# Comparing nanobody variants against a PRC-barrel protein

The target is a PRC-barrel domain-containing protein from Sphingomonadaceae.

Target sequence: MTDIVSEYRHDLIASDRVEGTVVYNRQGDKLGKISHFMVDKRSGQVRYALLSFGGFLGMGHVHYPLPWSMLAYDTDKGGYVIELAREVLEQAPHYLDEDRPAFDDAYGRNVYQYYGLIYPW

Starting nanobody, numbered sequentially along the chain: QLQLVETGGGLVKPGGSLRLSCVVSGFSISPSEMAWVRQAPGKELEWVSSIIDIALLTYYEDSVKGRFTISTDNAKNTLYLQMSSLKPEDTAVYYCARIDITEEEIDYWGQGTQVTVSS

Co-folded model of the target and the binder:
């Protein structure tokens, strides 16, 4: 039986391996999971990974769109690590399930600008 | 090594107030979802209130809404429950708890603090 690493080149990852993956901060605290990622239809590039948490007792989830480039996979943790100060995430753009944004260019520029990144779309 | 230490319980008359404190060590409460749960004599655990401080979200069980306030002091890594207009029905051992963000279930709680509301 071939293990999954031998079926994929190390520069590729299947989307179902990203979804549900835990995200940690540098201190090793769990911040949430990637619920899914948003792909630009034209370029095929990932615009956002959605960091999601909440859901206890059926209370909805909160979602933090993160530019994909901010995530780094850590094989020892088996998940992604993001270098964010607590204060940065506290003020970051986010939404609840019932308040999903349109993900238009104005929203995207706001998210990327917040993280100090250029919005290339 | 994770520790959650509750304090502030005691005996109080109906209509009175108490503030419970939970000092946390071994993890930061800011990125965590924290909760207060309680257990009255002979009853099962009952969720009281939750906070996701980083997202500024607070939740309350219906019977305590308007009377209890959950909050945090991140500098002290401390969770609070301000209880007012206390009723005999609020008599219970109150536990501070962390909710595992990936399993969405309580994974740690402290030894609890007794709150007794009696005439």
């Amino acid at each position: 039986m071939t293990d999954i690493v031998s079926e994929y080149r190390h520069d590729l990852i299947a989307s179902d391996r990203v979804e549900g993956t835990v995200v940690y901060n540098r201190q090793g605290d769990k911040l949430g999971k990637i619920s899914h990622f948003m792909v630009d239809k034209r370029s095929g590039q990932v615009r956002y990974a959605l960091l999601s948490f909440g859901g206890f007792l059926g209370m909805g989830h909160v979602h933090y769109p993160l530019p994909w480039s901010m995530l780094a996979y850590d094989t020892d943790k088996g998940g992604y690590v993001i270098e964010l100060a607590r204060e940065v995430l506290e003020q970051a753009p986010h939404y609840l399930d019932e308040d999903r944004p349109a993900f238009d260019d104005a929203y995207g520029r706001n998210v990327y600008q917040y993280y100090g990144l250029i919005y290339p779309w | 090594q994770l520790q959650l230490v509750e304090t502030g319980g005691g005996l109080v008359k109906p209509g009175g107030s108490l503030r419970l404190s939970c000092v946390v060590s071994g993890f930061s409460i800011s990125p965590s979802e924290m909760a207060w749960v309680r257990q009255a004599p002979g009853k099962e655990l009952e969720w009281v209130s939750s906070i996701i401080d980083i997202a500024l979200l607070t939740y309350y069980e219906d019977s305590v809404k308007g009377r209890f306030t959950i909050s945090t002091d991140n500098a002290k890594n401390t969770l609070y429950l301000q209880m007012s207009s206390l009723k005999p029905e609020d008599t219970a051992v109150y536990y501070c708890a962390r909710i595992d963000i990936t399993e969405e279930e309580i994974d740690y709680w402290g030894q609890g603090t007794q709150v007794t509301v009696s005439s």

Every structure and binding effect described here is a prediction, and none has been measured.

## The CDR loops against the target's strands and helix

The first candidate combines I54->V in CDR2 with T102->V in CDR3. The binder's I54 rests against target F53, L89 and E90, while its T102 hydrogen-bonds to target K30 and touches K33. This variant is predicted to bind about as well as the starting design, which remains the baseline.

V54 keeps target F53 and L89 but no longer reaches E90. V102 gives up the hydrogen bond and lies against target V22 and K30. Both substitutions may be tolerated, or their effects may cancel.

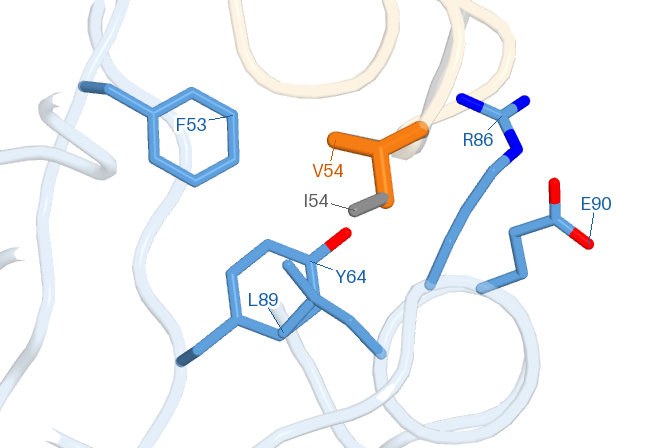
I54->V beside target F53, L89 and E90, with the old side chain in gray, the new one in orange and target residues in blue. Only one of the repeated predictions is pictured each time, with dashes for its possible hydrogen bonds; the text follows the consensus of the predictions, so the two can differ.

Next comes I101->V, at a CDR3 position that lies along target K30, L31 and G32. Predicted engagement with the target strengthens, and this candidate becomes the baseline.

The valine keeps target K30 and G32 while letting go of L31, and the binder's E104 gains a salt bridge to target K33. Valine is isoleucine minus one carbon, with the same branching near the backbone, so the trim may let the loop settle more comfortably.

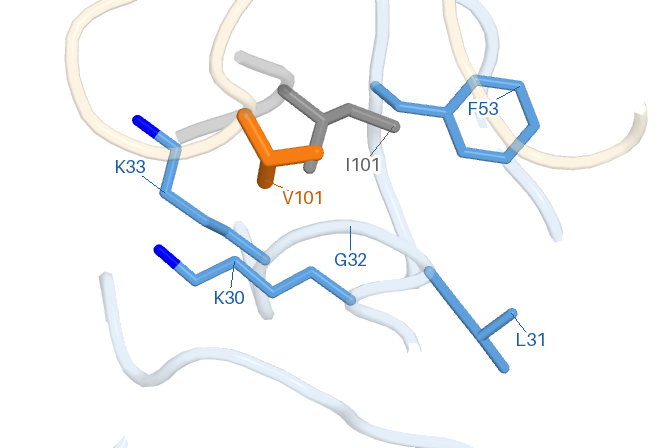
I101->V with target K30, L31, G32 and K33.

The next candidate pairs P31->W in CDR1 with T102->V. In the baseline, the binder's P31 touches target D29 and L31, and its T102 makes a backbone hydrogen bond to target K33. The prediction is a better binder, so both substitutions are carried forward.

W31 keeps the proline's contacts and extends to target A85 and R86. V102 retains the backbone bond and adds target V22. The large indole ring plausibly covers surface that proline leaves open, although neither substitution is tested alone.

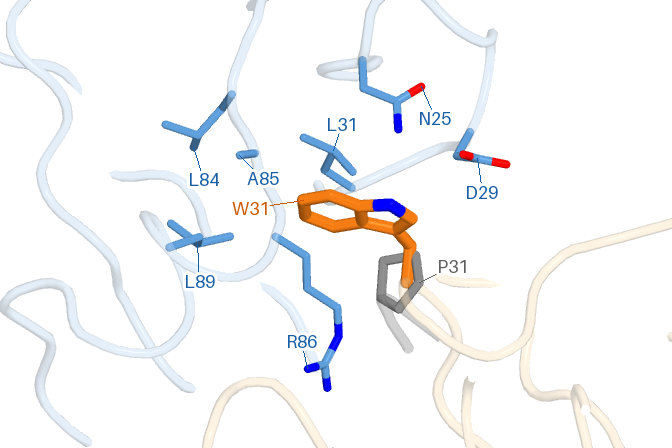
P31->W among target D29, L31, A85 and R86.

## Around target F56 and V62

I99->Y changes a CDR3 residue that sits against F56, an aromatic side chain on a glycine-rich target loop. Here predicted binding suffers badly, and the baseline stays.

Y99 still touches target F56, as the binder's A35 now does too. Further along CDR3, however, V101 loses target K30, V102 loses its backbone bond to target K33, and E104 loses target G55. The bulky ring probably fits only by displacing the rest of the loop.

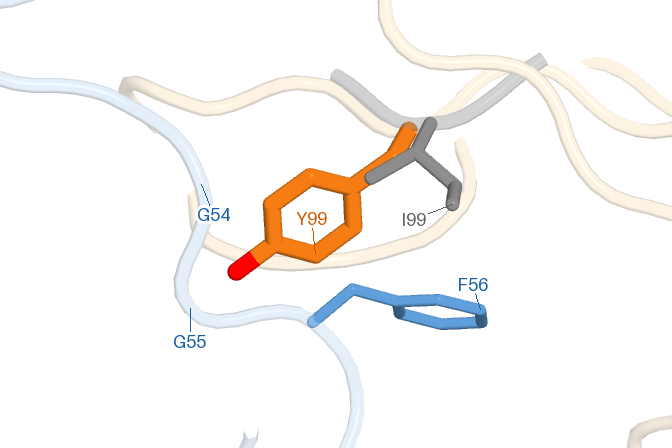
I99->Y next to target G54, G55 and F56.

A55->I in CDR2 comes together with I99->L. The binder's A55 touches target V62, and its I99 touches target F56. The variant is expected to bind less well than the baseline and is set aside.

I55 reaches target H94 as well as V62, L99 stays on target F56, and the binder's D53 gains a backbone hydrogen bond to target R86. Crowding at position 55 or leucine's different branching at 99 could be responsible, but the contacts do not say which.

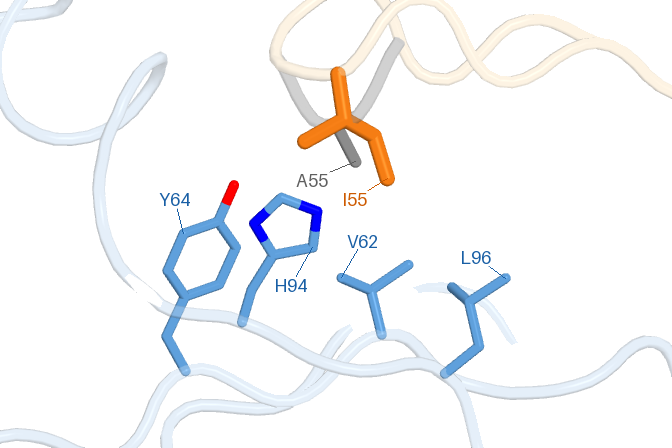
A55->I with target V62, Y64, H94 and L96.

I99->V shortens the binder side chain that meets target F56. Computed engagement holds steady, and the baseline keeps its isoleucine. Valine preserves the contact with nothing gained or lost elsewhere, which suggests that a compact, beta-branched side chain is enough here.

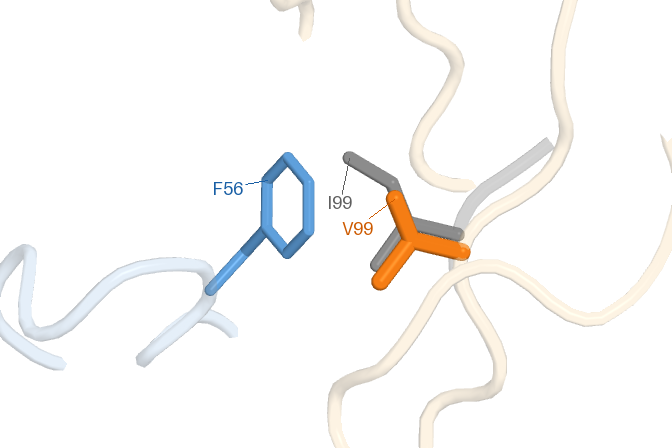
I99->V beside target F56.

A55->Y puts an aromatic ring where the binder's alanine meets target V62. It comes out as a much weaker predicted binder and is dropped.

Y55 touches target V62, H94 and L96, and hydrogen-bonds to H94. Those added contacts do not explain the result. One possibility is that the space suits a methyl group, and fitting a ring there costs more than the new interactions return.

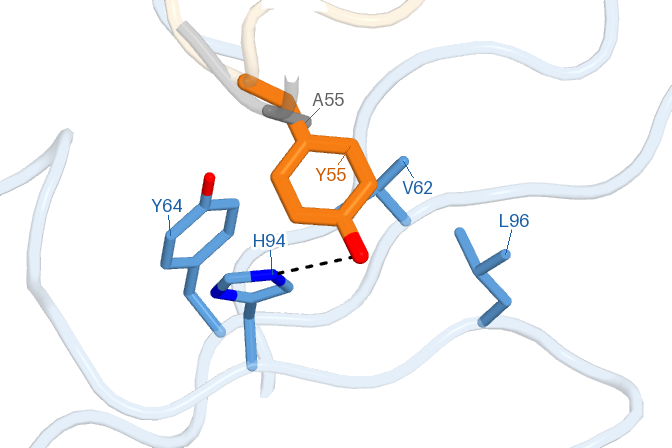
A55->Y among target V62, H94 and L96.

S50->R replaces a CDR2 serine that only grazes target F56 and M59. With this substitution, modelled binding declines, so the serine stays.

The arginine lies against both of those residues and hydrogen-bonds to the backbone of target G54, while the binder's V102 loses its backbone bond to target K33. A charged group in such nonpolar surroundings probably pays a price for shedding water that the new hydrogen bond cannot cover.

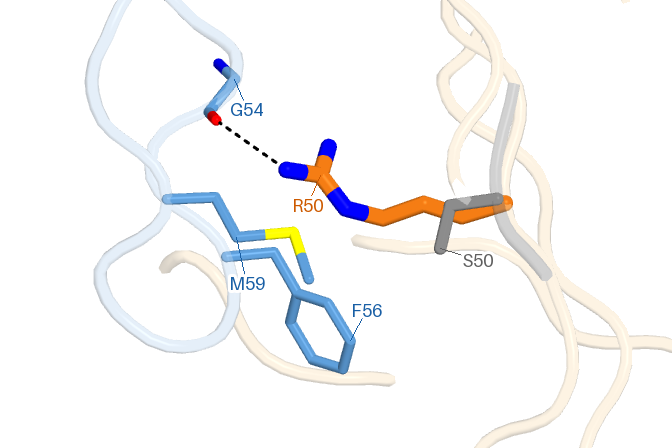
S50->R with target G54, F56 and M59.

## Between target F53 and the helix

I54->K is paired with I99->L. In the current baseline, the binder's I54 contacts target F53 and the helix residues R86, L89 and E90, while its I99 rests on target F56. The variant is predicted to bind far worse, and neither substitution is kept.

K54 hydrogen-bonds to the backbone of target L31 and touches L31, F53 and L89, but leaves R86 and E90. The binder's A55 shifts from target V62 to F53, while L99 stays on target F56. Burying lysine among hydrophobic residues is a plausible cost, though the leucine may contribute.

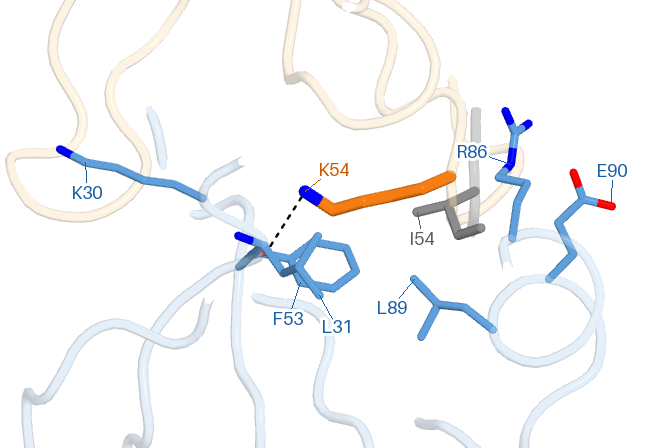
I54->K near target L31, F53, L89 and E90.

Another candidate combines W31->Y with I54->P. The binder's W31 spans target D29, L31, A85 and R86, and its I54 bridges target F53 and the helix. Engagement is expected to stay roughly level, so the baseline is unchanged.

Y31 hydrogen-bonds to the backbone of target L31 and sits among L31, F53, Y64 and L89, while P54 touches target Y64 and E90. The binder's S30 trades its bond to target R86 for one to E90, and its D53 loses a salt bridge to target R86. The ring at 31 appears to take over surface vacated by position 54, which may balance the losses.

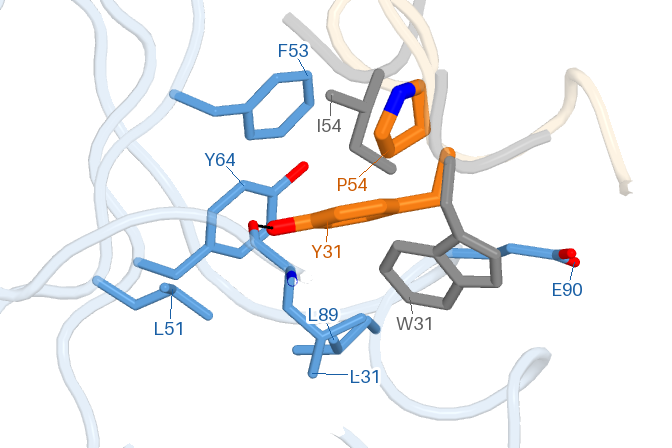
W31->Y and I54->P near target L31, F53, Y64 and L89, with the old binder laid onto the new pose.

## Along the target's glycine-rich loop

Y59->K in CDR2 is tried with I99->Y. The original residues lie against target M59 and F56, respectively. The calculation points to a much poorer binder, and the pair is discarded.

K59 still meets target M59, and Y99 touches target G55 and F56. The binder's A35 again gains target F56 while its V101 loses target K30, and its framework residue W47 loses target M59. Since I99->Y is very costly alone, this says little about the lysine.

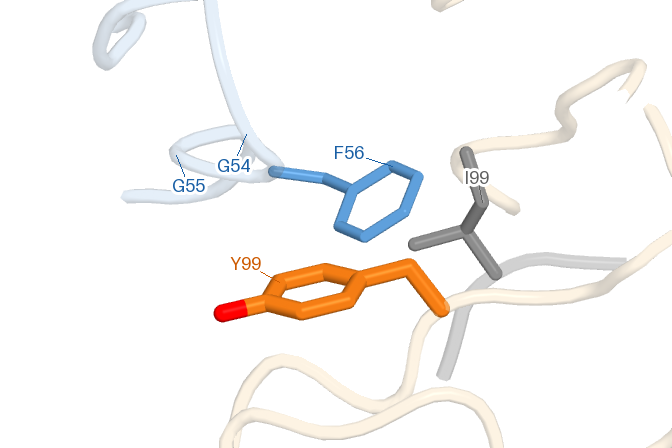
I99->Y alongside target G54, G55 and F56.

I106->F enlarges another CDR3 residue in contact with target F56. In this case predicted binding is essentially unaffected, and the baseline stands.

F106 keeps that contact. The binder's D53 gains a backbone bond to target R86, while V102 loses its own to target K33 and E104 stops leaning on target H61. Position 106 seems to have more room for a ring than position 99.

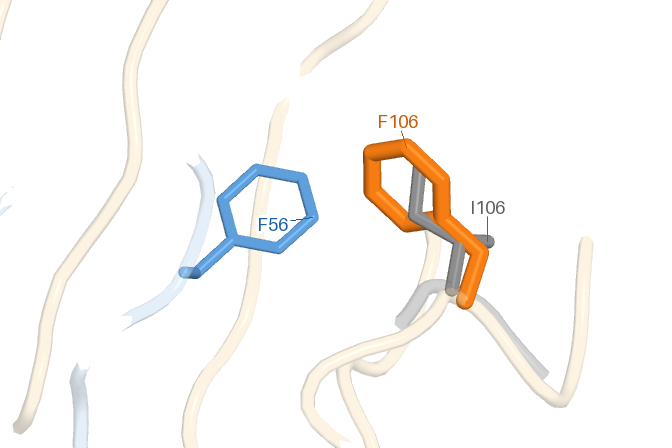
I106->F beside target F56.

I106->L changes only the branching of the same binder residue, next to target F56. This variant is predicted to bind about as well as the baseline, which retains I106. Leucine makes the same contact, so hydrophobic character probably matters more here than exact shape.

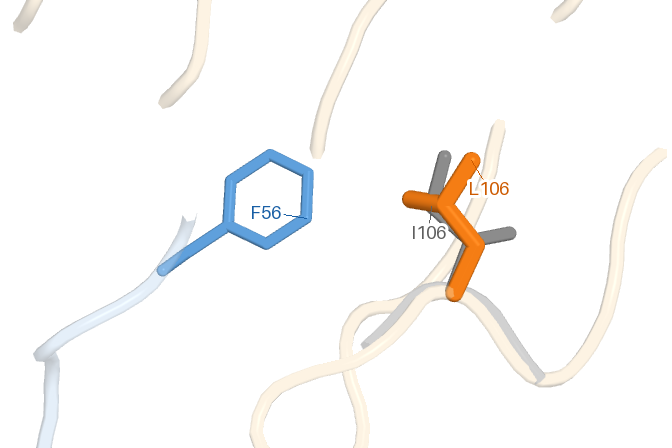
I106->L beside target F56.

E33->N in CDR1 comes with I54->V. The binder's E33 lightly brushes target G54 and F56, while its I54 touches target F53, R86, L89 and E90. Modelled engagement weakens, and the candidate is not kept.

N33 retains only a glancing contact with target G54, V54 loses target R86, and V102 loses its backbone bond to target K33. Because I54->V appeared in a neutral pair earlier, suspicion falls on E33->N, but its faint contacts offer no clear mechanism.

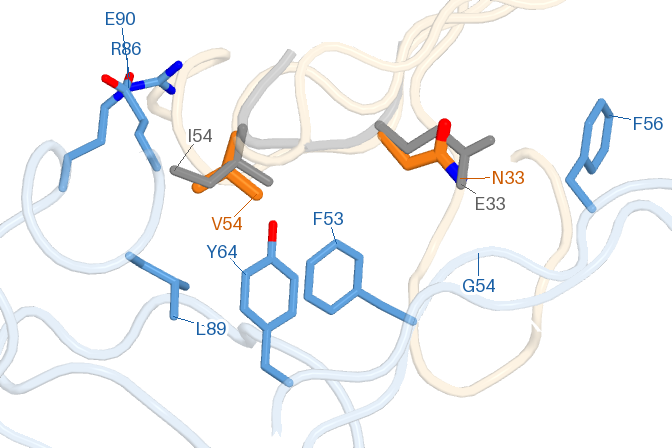
I54->V and E33->N with target F53, G54, F56, R86 and E90.

The next pair is I52->N in CDR2 and E104->L in CDR3. The binder's I52 rests on target F53, and its E104 touches target G55 and H61, hydrogen-bonding to the histidine. The forecast is a far weaker binder, so both original residues stay.

N52 still meets target F53, but L104 keeps only target G55. The binder's I54 also loses target R86 and E90, and its D53 loses the salt bridge to target R86. A polar amide against an aromatic ring and the loss of a hydrogen bond could each hurt, and their shares cannot be separated.

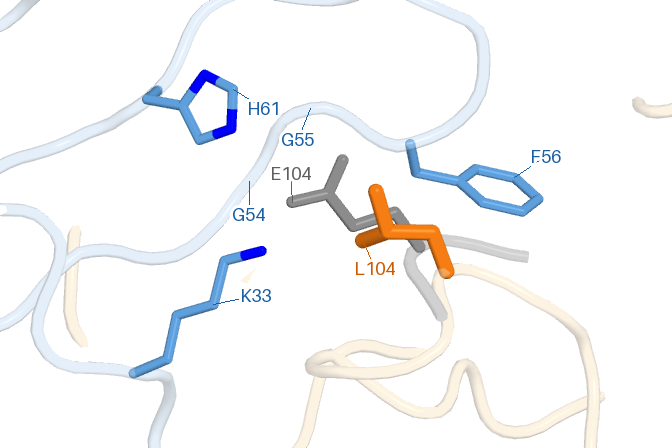
E104->L near target K33, G55 and H61.

## The target's L31 strand and the neighboring helix

I99->L is combined with V101->H. The binder's I99 contacts target F56, and its V101 fits against target K30, G32 and F53. For this pair, predicted binding falls, and the baseline holds.

L99 stays on target F56, while H101 exchanges target K30 for L31. The binder's V102 loses its backbone bond to target K33, and its E104 no longer leans on target H61. Histidine may be too bulky for this spot, but every candidate carrying I99->L has fared worse, so either substitution could be at fault.

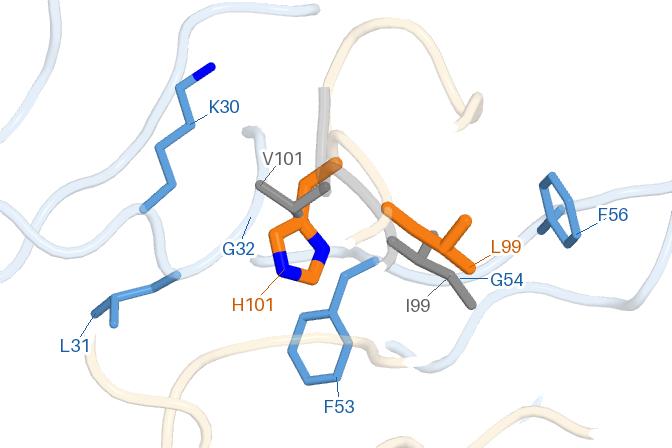
V101->H and I99->L with target K30, L31, G32, F53 and F56.

S30->R in CDR1 is paired with I54->V. The binder's S30 touches target R86 and makes a backbone hydrogen bond to it, while its I54 contacts target F53, R86, L89 and E90. The variant is predicted to bind better and becomes the baseline.

R30 lies against target E90, and V54 keeps target F53 and E90. The binder's W31 leaves target D29 and R86, gains L51 and F53, and hydrogen-bonds to the backbone of target L31. Its D53 loses the salt bridge to target R86.

The smaller valine may make room for the tryptophan in a hydrophobic patch, echoing the Y31 and P54 pair. Arginine may also suit the nearby glutamate, although no salt bridge appears between them. Neither substitution can take the credit alone.

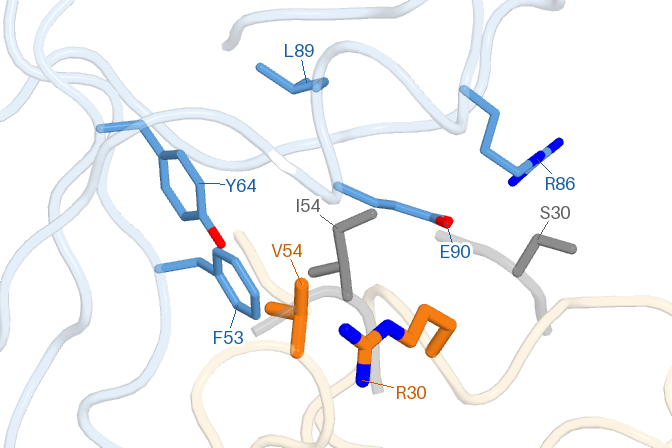
I54->V and S30->R with target F53, R86, L89 and E90.

## What this target wants from a binder

The best design in the series carries S30->R, P31->W, I54->V, I101->V and T102->V. It is predicted to bind far better than the starting nanobody, and its interface is modelled with confidence.

Final sequence: QLQLVETGGGLVKPGGSLRLSCVVSGFSIRWSEMAWVRQAPGKELEWVSSIIDVALLTYYEDSVKGRFTISTDNAKNTLYLQMSSLKPEDTAVYYCARIDVVEEEIDYWGQGTQVTVSS

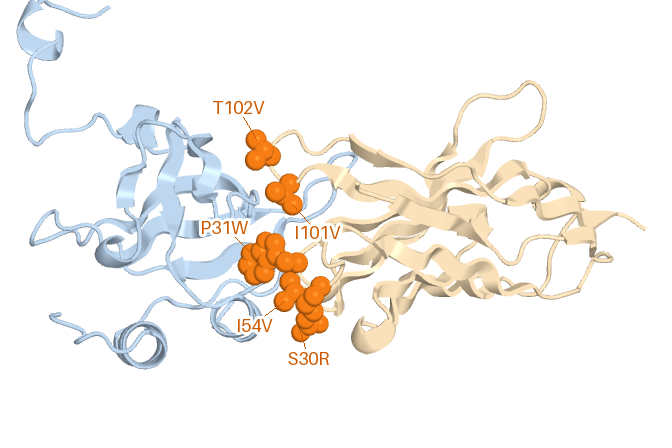
The whole final complex, with the target in pale blue, the binder in pale orange and the side chains that differ from the start as orange spheres.

The predictions favor well-fitted hydrophobic cover around target F53 and F56. Near F53, that means a large aromatic at binder position 31, reaching target L31, L51, Y64 and L89, with aliphatic residues at binder positions 52, 54 and 101. Valine is preferred to isoleucine at 101, while the support for R30, W31, V54 and V102 comes from paired substitutions.

Target F56 is met by the binder's W47, I99 and I106. The predictions favor isoleucine or valine at 99, whereas 106 accepts isoleucine, leucine or phenylalanine about equally. They also favor keeping the binder's A55 and S50 small and, more tentatively, retaining its E33. The best design has polar links as well, from binder D100 to target K30, from binder E104 to target H61, and through a backbone bond between binder V102 and target K33.

The clearest things to avoid are tyrosine at binder position 55 or 99 and arginine at 50. Lysine at 54, asparagine at 52, isoleucine at 55, histidine at 101 and leucine at 99 or 104 are suspect too, though seen only in pairs. Across these predictions, a side chain's size and polarity appear to matter more than how much of the target it can reach.